# Designing a minibinder against a Leptospira Gp49-like protein

The target is a Gp49-like PF05973 family protein from Leptospira, or possibly one domain of it.

Target sequence: MESENRKEHGGWLIQKGSKFCIIAALTESGNSSFFEYFKVLKAGFINGALTSAEKTNFSKLDHFFRRFSETGPWGNETQLKYLEGDIFEFKVKETGLRVTFFYDPQIRGVIVLTHHFIKKSQRTRKEEIERANLIKNSFIKGRKIDE

Starting binder: QKVSYGAARALLVQALGEDDFEDLPEPESEEEALEAIEERSGKKSRERVEKAKAKVRKFFEENAESFKALQ

Predicted structure:
Amino acid sequence: MESENRKEHGGWLIQKGSKFCIIAALTESGNSSFFEYFKVLKAGFINGALTSAEKTNFSKLDHFFRRFSETGPWGNETQLKYLEGDIFEFKVKETGLRVTFFYDPQIRGVIVLTHHFIKKSQRTRKEEIERANLIKNSFIKGRKIDE
Amino acid sequence: QKVSYGAARALLVQALGEDDFEDLPEPESEEEALEAIEERSGKKSRERVEKAKAKVRKFFEENAESFKALQ
Repeated sequence: MESENRKEHGGWLIQKGSKFCIIAALTESGNSSFFEYFKVLKAGFINGALTSAEKTNFSKLDHFFRRFSETGPWGNETQLKYLEGDIFEFKVKETGLRVTFFYDPQIRGVIVLTHHFIKKSQRTRKEEIERANLIKNSFIKGRKIDE
Repeated sequence: QKVSYGAARALLVQALGEDDFEDLPEPESEEEALEAIEERSGKKSRERVEKAKAKVRKFFEENAESFKALQ
């Protein structure tokens, strides 16, 4: 049984807390690779169907998102790191998983997750930042904010 | 509604390595961010402080047009 999907601030809701709301970017076409990834990961965790690496990934991301939503950023660069421009990443050191995000330039207290990758993948760091910026630009261009 | 510089605040948190930055306000200018680094540098080495300042200057330089376009 799948849980109901919720939109906030033009993206898919990942975690909401007292200080930050964390959303997954929707591109202009309405797709979110990170949301689909995390949804599958979470379902697998609930159903006991994850590999050891996947269990680590979910547990670390869930902890990071809950912490960030309640406290904001923290100084441990093995977990949370500035990359370039306005792109940051969460890091799961044990598995090499990275999740890039940016602070919403229009709405205070929101971060927007763009995508995930494994640090020793085919793409360079520069290519991953470029991809994050493409997703960011598509998200901002396509979002609708009611006032 | 103000454009948020939340990323600048995040850089300050990471640069200073302080887990108790709950009360650090979001800087609204490069000057405010640099002042916060100096005020909160405490016992940090001068090298670490100057690296933090360099990151903040780079952030504002790289992002000024992007935030302007969204206002």

All structures and changes in binding described here come from computation, not measurement.

## p.Ala7Lys + p.Glu28Gln

This variant is predicted to bind more weakly than the starting design, which remains the incumbent. Binder Ala7, in helix 1, rests against target Phe88 and Tyr103, while binder Glu28, in a loop, only grazes target Arg108. The variant has no reliable pose, but a long, charged lysine plausibly fits poorly against those aromatic rings.

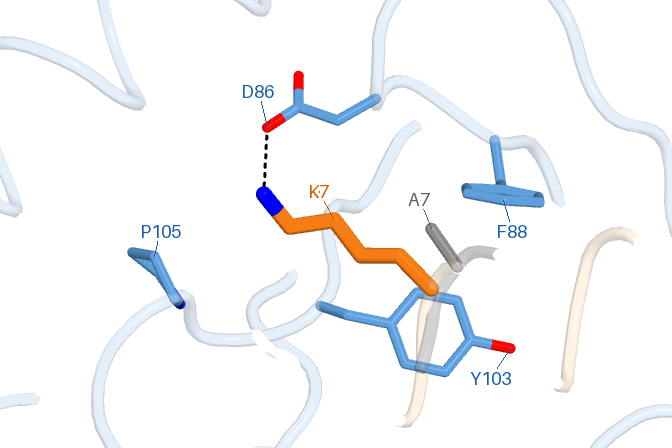
The p.Ala7Lys substitution near target Asp86, Phe88, Tyr103 and Pro105, with the old side chain gray, the new one orange and the target blue. Throughout, dashed lines are the polar contacts of just the one model drawn; the description keeps to bonds found in a majority of the models.

## p.Gln1Leu + p.Ala7Val + p.Phe59Met

Predicted affinity decreases, so the incumbent stays. Binder Gln1 hardly reaches target Gln106, whereas binder Phe59, in helix 3, lies against target Gly85 and Asp86. Branched valine may crowd position 7, or methionine may be a poor stand-in for a flat ring. Without a dependable pose, both remain guesses.

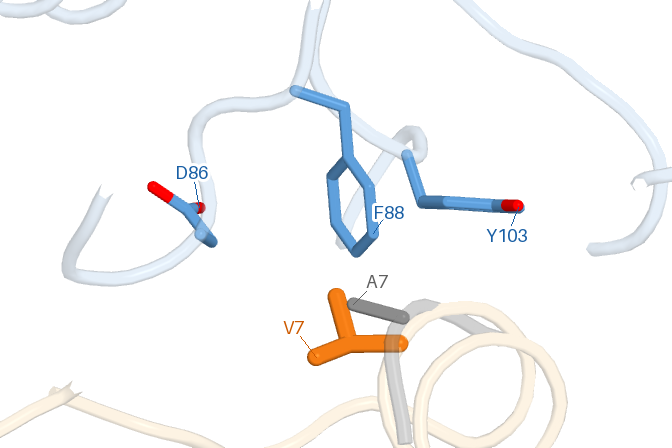
The p.Ala7Val substitution beside target Asp86, Phe88 and Tyr103.

## p.Ala10Ile + p.Lys55His + p.Leu70Trp

The combination is predicted to be damaging and is dropped, its placement on the target uncertain. Binder Ala10 nestles among target Pro73, Phe88 and Tyr103, where isoleucine may be too bulky. Histidine would probably weaken binder Lys55's salt bridge to target Glu77, and tryptophan enlarges binder Leu70, which touches target Pro105 and Ile140.

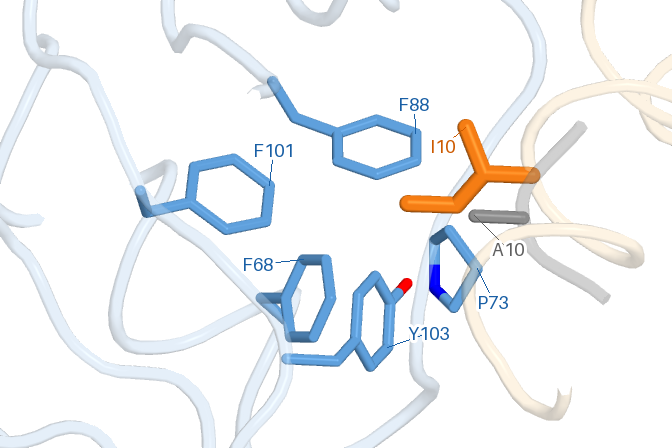
The p.Ala10Ile substitution among target Pro73, Phe88 and Tyr103.

## p.Ala7Val + p.Glu22Tyr + p.Glu26Pro

The result is a poorer predicted binder, with no trustworthy pose, and the incumbent holds. Binder Glu22 only skims target Lys19, but binder Glu26 forms a salt bridge with target Arg108 that proline cannot make. Enlarging binder Ala7 again accompanies a setback, though it has not been changed alone.

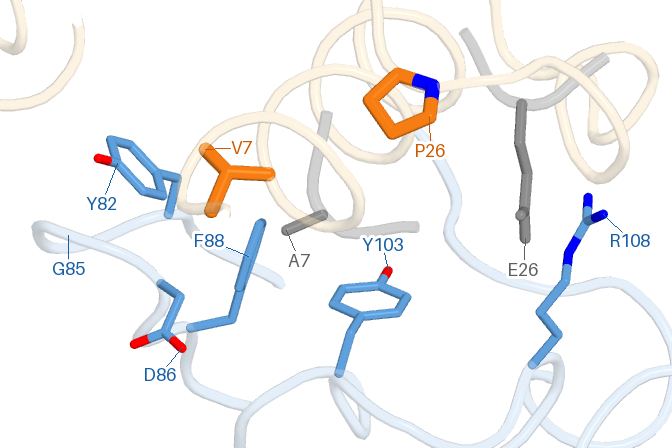
The p.Ala7Val and p.Glu26Pro substitutions with target Phe88, Tyr103 and Arg108.

## p.Asn63His

This substitution is predicted to destabilize the complex and is not kept. Binder Asn63, in helix 3, sits against target Gly85 and hydrogen-bonds to its backbone. The new pose is uncertain, but histidine's larger ring probably cannot reproduce the fit of the compact amide.

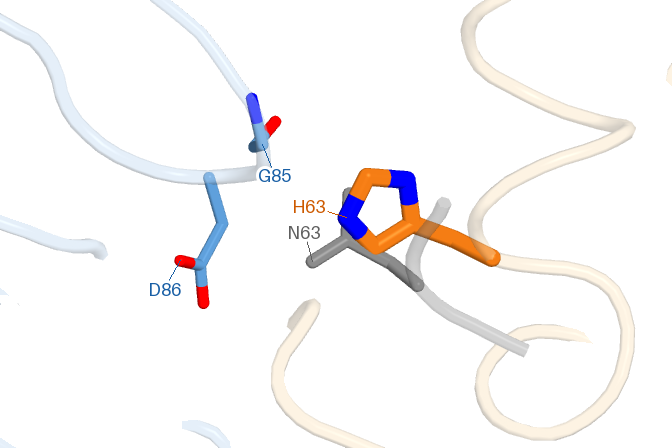
The p.Asn63His substitution beside target Gly85 and Asp86.

## p.Glu26Gln + p.Leu70Asn

The pair is predicted to be tolerated, without displacing the incumbent. Glutamine removes the charge that binder Glu26 offers target Arg108, and asparagine puts a polar group where binder Leu70 meets target Pro105 and Ile140. Those contacts may be dispensable, although the lack of a reliable pose limits that conclusion.

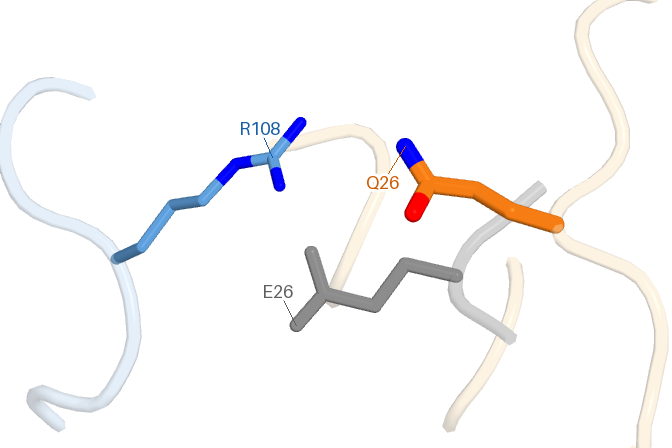
The p.Glu26Gln substitution near target Arg108.

## p.Gly6Met

This variant is predicted to bind far more tightly and becomes the incumbent. Binder Gly6, in helix 1, only brushes target Tyr103, whereas methionine reaches target Phe20, Arg108 and Gly109. Its flexible, nonpolar side chain likely fills space that glycine leaves empty, and it may also steady the helix.

Elsewhere, binder Val3 now meets target Asp86, binder Phe21 meets target Phe20, and binder Gln14 hydrogen-bonds to the backbone of target Trp74.

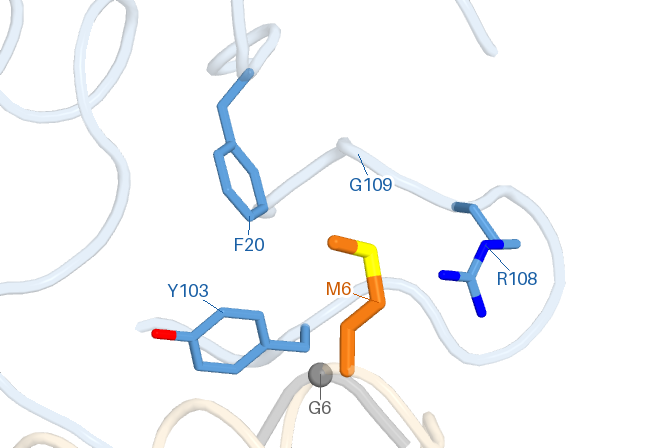
The p.Gly6Met substitution with target Phe20, Tyr103, Arg108 and Gly109.

## p.Val3Gly + p.Glu47Lys

Predicted affinity increases, and both substitutions are carried forward. Binder Val3 leans on target Asp86, while the glycine replacing it makes a backbone-to-backbone hydrogen bond with target Pro105. Shedding the side chain may let the start of helix 1 approach that target loop.

Binder position 47, in helix 3, has no lasting target contact either way, though its charge reversal could still contribute. Binder Glu62 also loses a potentially repulsive approach to target Glu84, while binder Met6 loses touch with target Gly109.

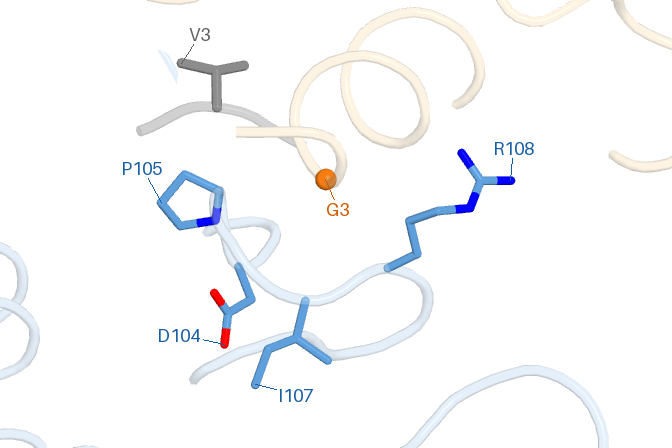
The p.Val3Gly substitution near target Asp104, Pro105 and Arg108, with the old binder laid onto the new pose.

## p.Lys2His + p.Glu18Asp + p.Phe21Lys

Together these are predicted to be advantageous, giving a new incumbent. In the binder loop after helix 1, Glu18 makes only a backbone hydrogen bond with target Gly75. The shorter aspartate still bonds to that backbone, and adds a salt bridge to target Arg67 and contact with target Trp74. Binder position 21 trades phenylalanine's packing against target Phe20 and Pro73 for lysine's hydrogen bonds to the backbone of target Thr71 and Pro73.

Binder His2 largely gives up lysine's contacts with target Pro105 and Arg108, while binder Met6 gains contact with target Tyr103 and Gly109. The loop's new polar partnerships may outweigh the losses, but no substitution is isolated.

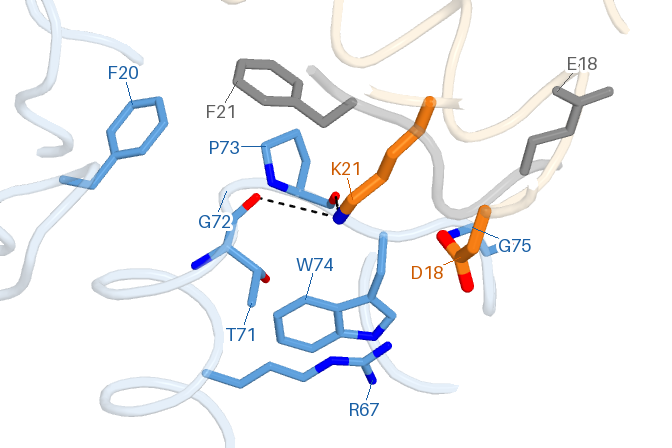
The p.Phe21Lys and p.Glu18Asp substitutions with target Arg67, Thr71, Pro73, Trp74 and Gly75.

## p.Asp19Asn + p.Glu39Lys

Predicted affinity is essentially unchanged, and the incumbent is retained. Neither binder position 19, in the loop, nor 39, in helix 2, consistently touches the target before or after, which may explain why their charges matter little here.

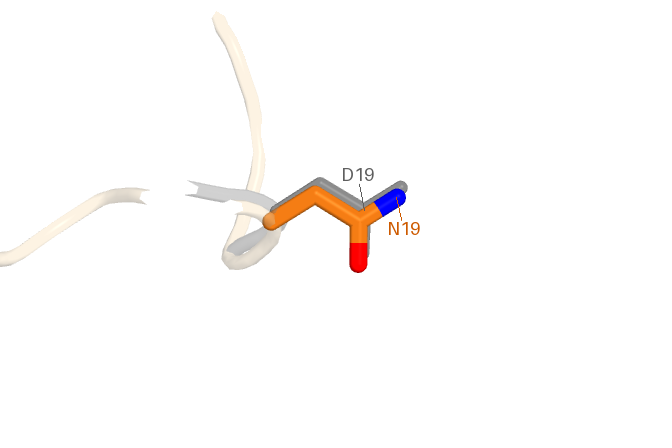
The p.Asp19Asn substitution, with no target residue close enough to draw.

## p.Asp20Ala + p.Pro25Lys + p.Glu28Thr

This variant is a poorer predicted binder and is set aside. None of these binder loop positions holds a target contact in either form. Yet binder Val13 loses target Pro73, and binder Gln14 swaps hydrogen bonds to the backbone of target Trp74 and Leu80 for bonds to target Glu77 and the Tyr82 backbone. A loosened loop might be unsettling helix 1.

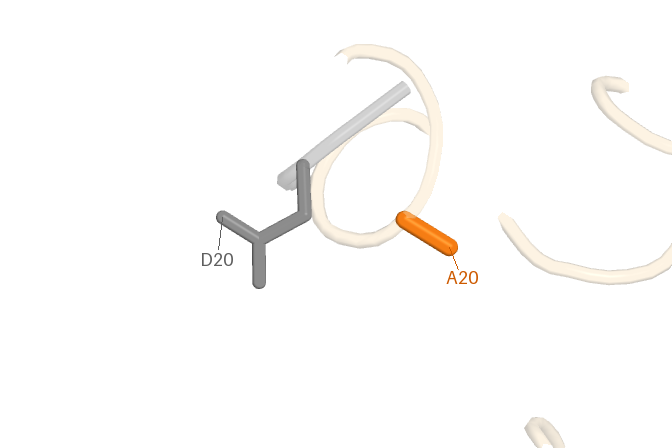
The p.Asp20Ala substitution, with no target residue within drawing range.

## p.Pro25Lys + p.Glu39Lys

Binding is predicted to weaken, leaving the incumbent in place. Neither position engages the target, but binder Val13 again loses target Pro73, and binder Gln14 its bond to target Trp74. Since p.Glu39Lys was tolerated in another pairing, suspicion falls on replacing binder Pro25, whose rigid ring may organize the loop.

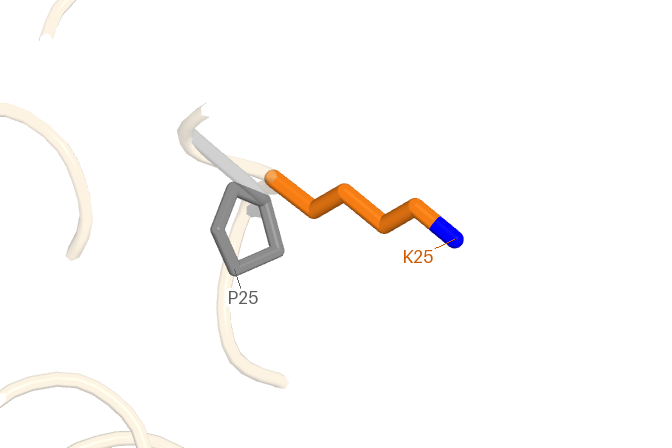
The p.Pro25Lys substitution, with no target residue near enough to show.

## p.Gln1Glu + p.Gly3Gln + p.Glu62Lys

These substitutions are predicted to destabilize the complex severely and are discarded. Binder Glu1 gains a backbone hydrogen bond to target Pro105, and binder Gln3 presses against target Tyr103, Asp104 and Pro105, which the incumbent's glycine only skirts. However, binder Met6 loses target Tyr103, so the added bulk may be wedging helix 1 away.

In helix 3, binder Lys62 still touches target Gly85 but lacks glutamate's hydrogen bond to its backbone, and binder Lys58 loses target Glu84. Either region could account for the decline.

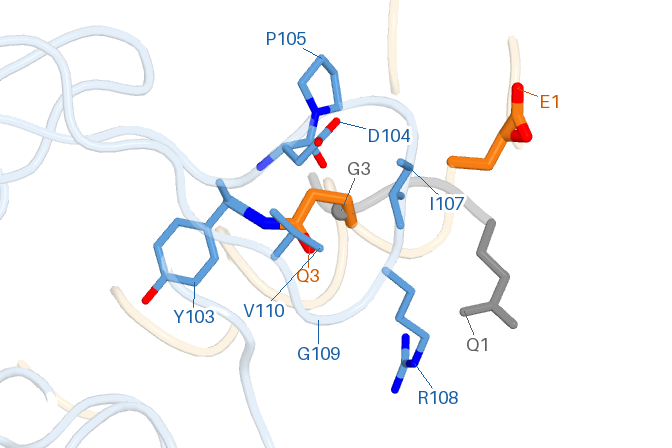
The p.Gly3Gln and p.Gln1Glu substitutions beside target Tyr103, Asp104 and Pro105.

## p.Lys21His + p.Lys58Met + p.Phe59Ala

Predicted affinity decreases sharply, so the incumbent stands. Binder Lys21 bonds to the backbone of target Thr71 and Pro73, which histidine may be too short to reach. Binder Lys58 lies against target Glu84, and methionine removes its complementary charge. Alanine strips away the ring of binder Phe59, which in the incumbent rests on target Tyr82. No dependable pose emerges to distinguish these explanations.

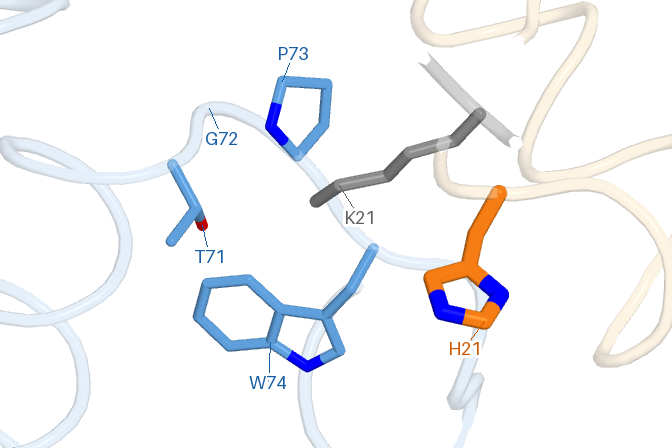
The p.Lys21His substitution near target Thr71, Gly72, Pro73 and Trp74.

## p.Ala15Leu + p.Asp23Lys

The variant is predicted to bind about as tightly as the incumbent and is not adopted. Neither binder position has a persistent target contact, before or after. Binder Gln14 shifts from target Trp74 and Leu80 toward Glu77 and Lys81, and binder Lys21 loses its bond to target Thr71, suggesting some latitude in these hydrogen bonds.

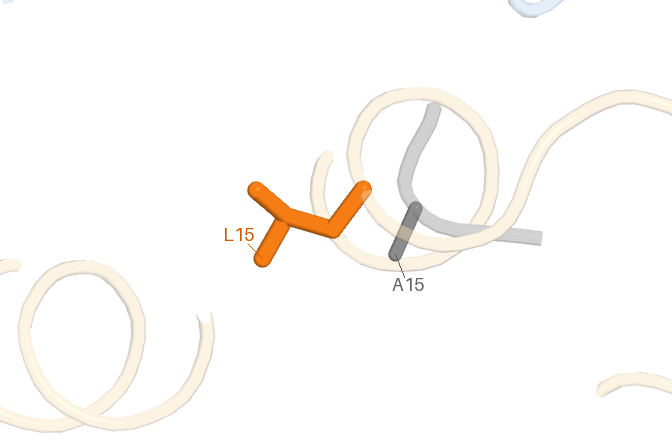
The p.Ala15Leu substitution, with no target residue close enough to appear.

## p.His2Tyr + p.Met6Gln + p.Gln14Met

This set is predicted to be tolerated, and the incumbent continues. Binder Tyr2 makes a backbone hydrogen bond with target Pro105 and lies against target Arg108, both of which histidine scarcely touches. Binder Gln6 keeps methionine's contacts with target Phe20, Tyr103 and Arg108 and hydrogen-bonds to the Gly109 backbone, so reach may matter more here than a wholly nonpolar side chain.

Binder Met14 replaces glutamine's hydrogen bonds with packing against target Leu80 and Phe88. Gains and losses could be cancelling out.

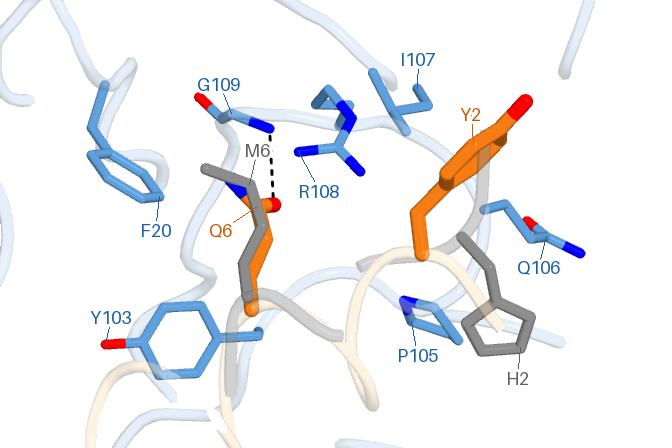
The p.Met6Gln and p.His2Tyr substitutions with target Phe20, Tyr103, Pro105, Arg108 and Gly109.

## p.Ser4Ala

Predicted binding hardly moves, and serine stays. Binder Ser4 touches target Pro105 and Arg108 in the starting design, but has no stable contact in the incumbent, and alanine makes none either. The hydroxyl appears dispensable.

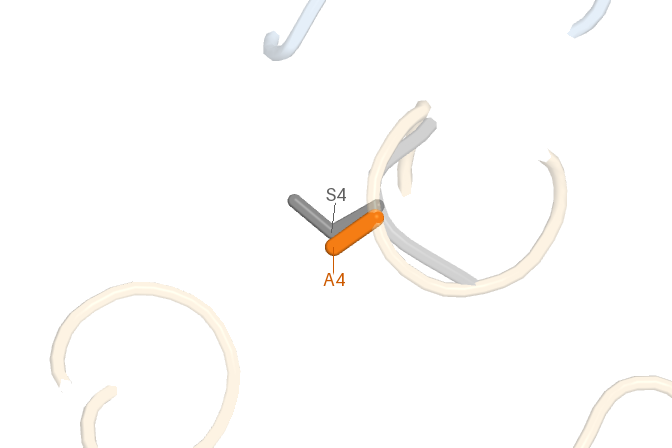
The p.Ser4Ala substitution, with no target residue near enough to draw.

## p.Arg40Tyr

The substitution is predicted to be damaging and is left out. Binder position 40, in helix 2, makes no sustained target contact with either side chain. Binder Asp18 loses target Trp74, and binder Gln14 turns from target Trp74 and Leu80 to Glu77. A similar Gln14 shift was tolerated earlier, so the contacts do not clearly explain this result.

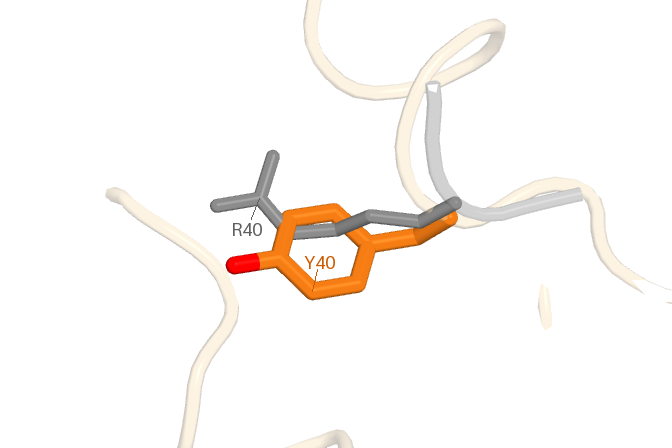
The p.Arg40Tyr substitution, with no target residue in drawing range.

## The best design

The best design carries p.Lys2His + p.Val3Gly + p.Gly6Met + p.Glu18Asp + p.Phe21Lys + p.Glu47Lys. It is predicted to bind far more tightly than the starting design, with a confidently modelled interface.

Final binder: QHGSYMAARALLVQALGDDDKEDLPEPESEEEALEAIEERSGKKSRKRVEKAKAKVRKFFEENAESFKALQ

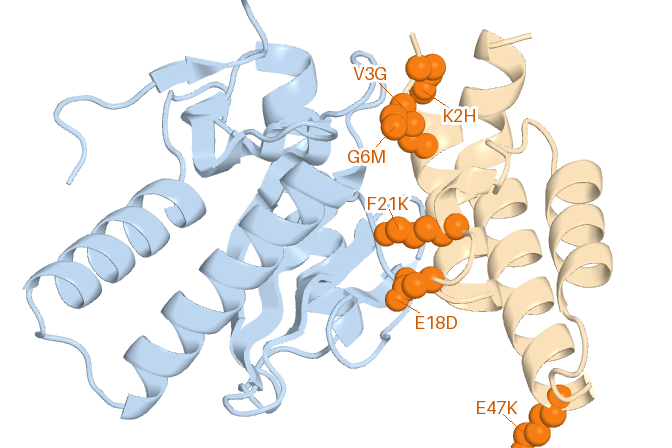
The whole final complex, with the target pale blue, the binder pale orange and side chains that differ from the start as orange spheres.

## What this target wants from a binder

The predictions favor a helix seated on target Pro73, Phe88 and Tyr103, with a long side chain at binder position 6 reaching toward target Phe20 and Arg108. Methionine there is the clearest single gain, and glutamine is tolerated in combination. Small residues appear best at binder positions 3, 7 and 10, though that evidence comes from combined substitutions. Binder Leu11 and Val13 add nonpolar contact with target Tyr82 and Trp74, respectively, beside the more adaptable Gln14.

In the binder loop, the favored design pairs Asp18 with target Arg67, Glu22 with target Lys19 and Glu26 with target Arg108, while binder Lys21 bonds to the backbone of target Thr71 and Pro73. In helix 3, it keeps binder Lys55 and Lys58 near target Glu77 and Glu84, an aromatic Phe59 on target Tyr82, and binder Glu62 and Asn63 hydrogen-bonded to the backbone of target Gly85.

The predictions argue against bulk at the small helix 1 positions, histidine at binder position 63, tyrosine at 40 and probably the loss of binder Pro25. The last two make no direct target contact, so even positions outside the interface deserve care.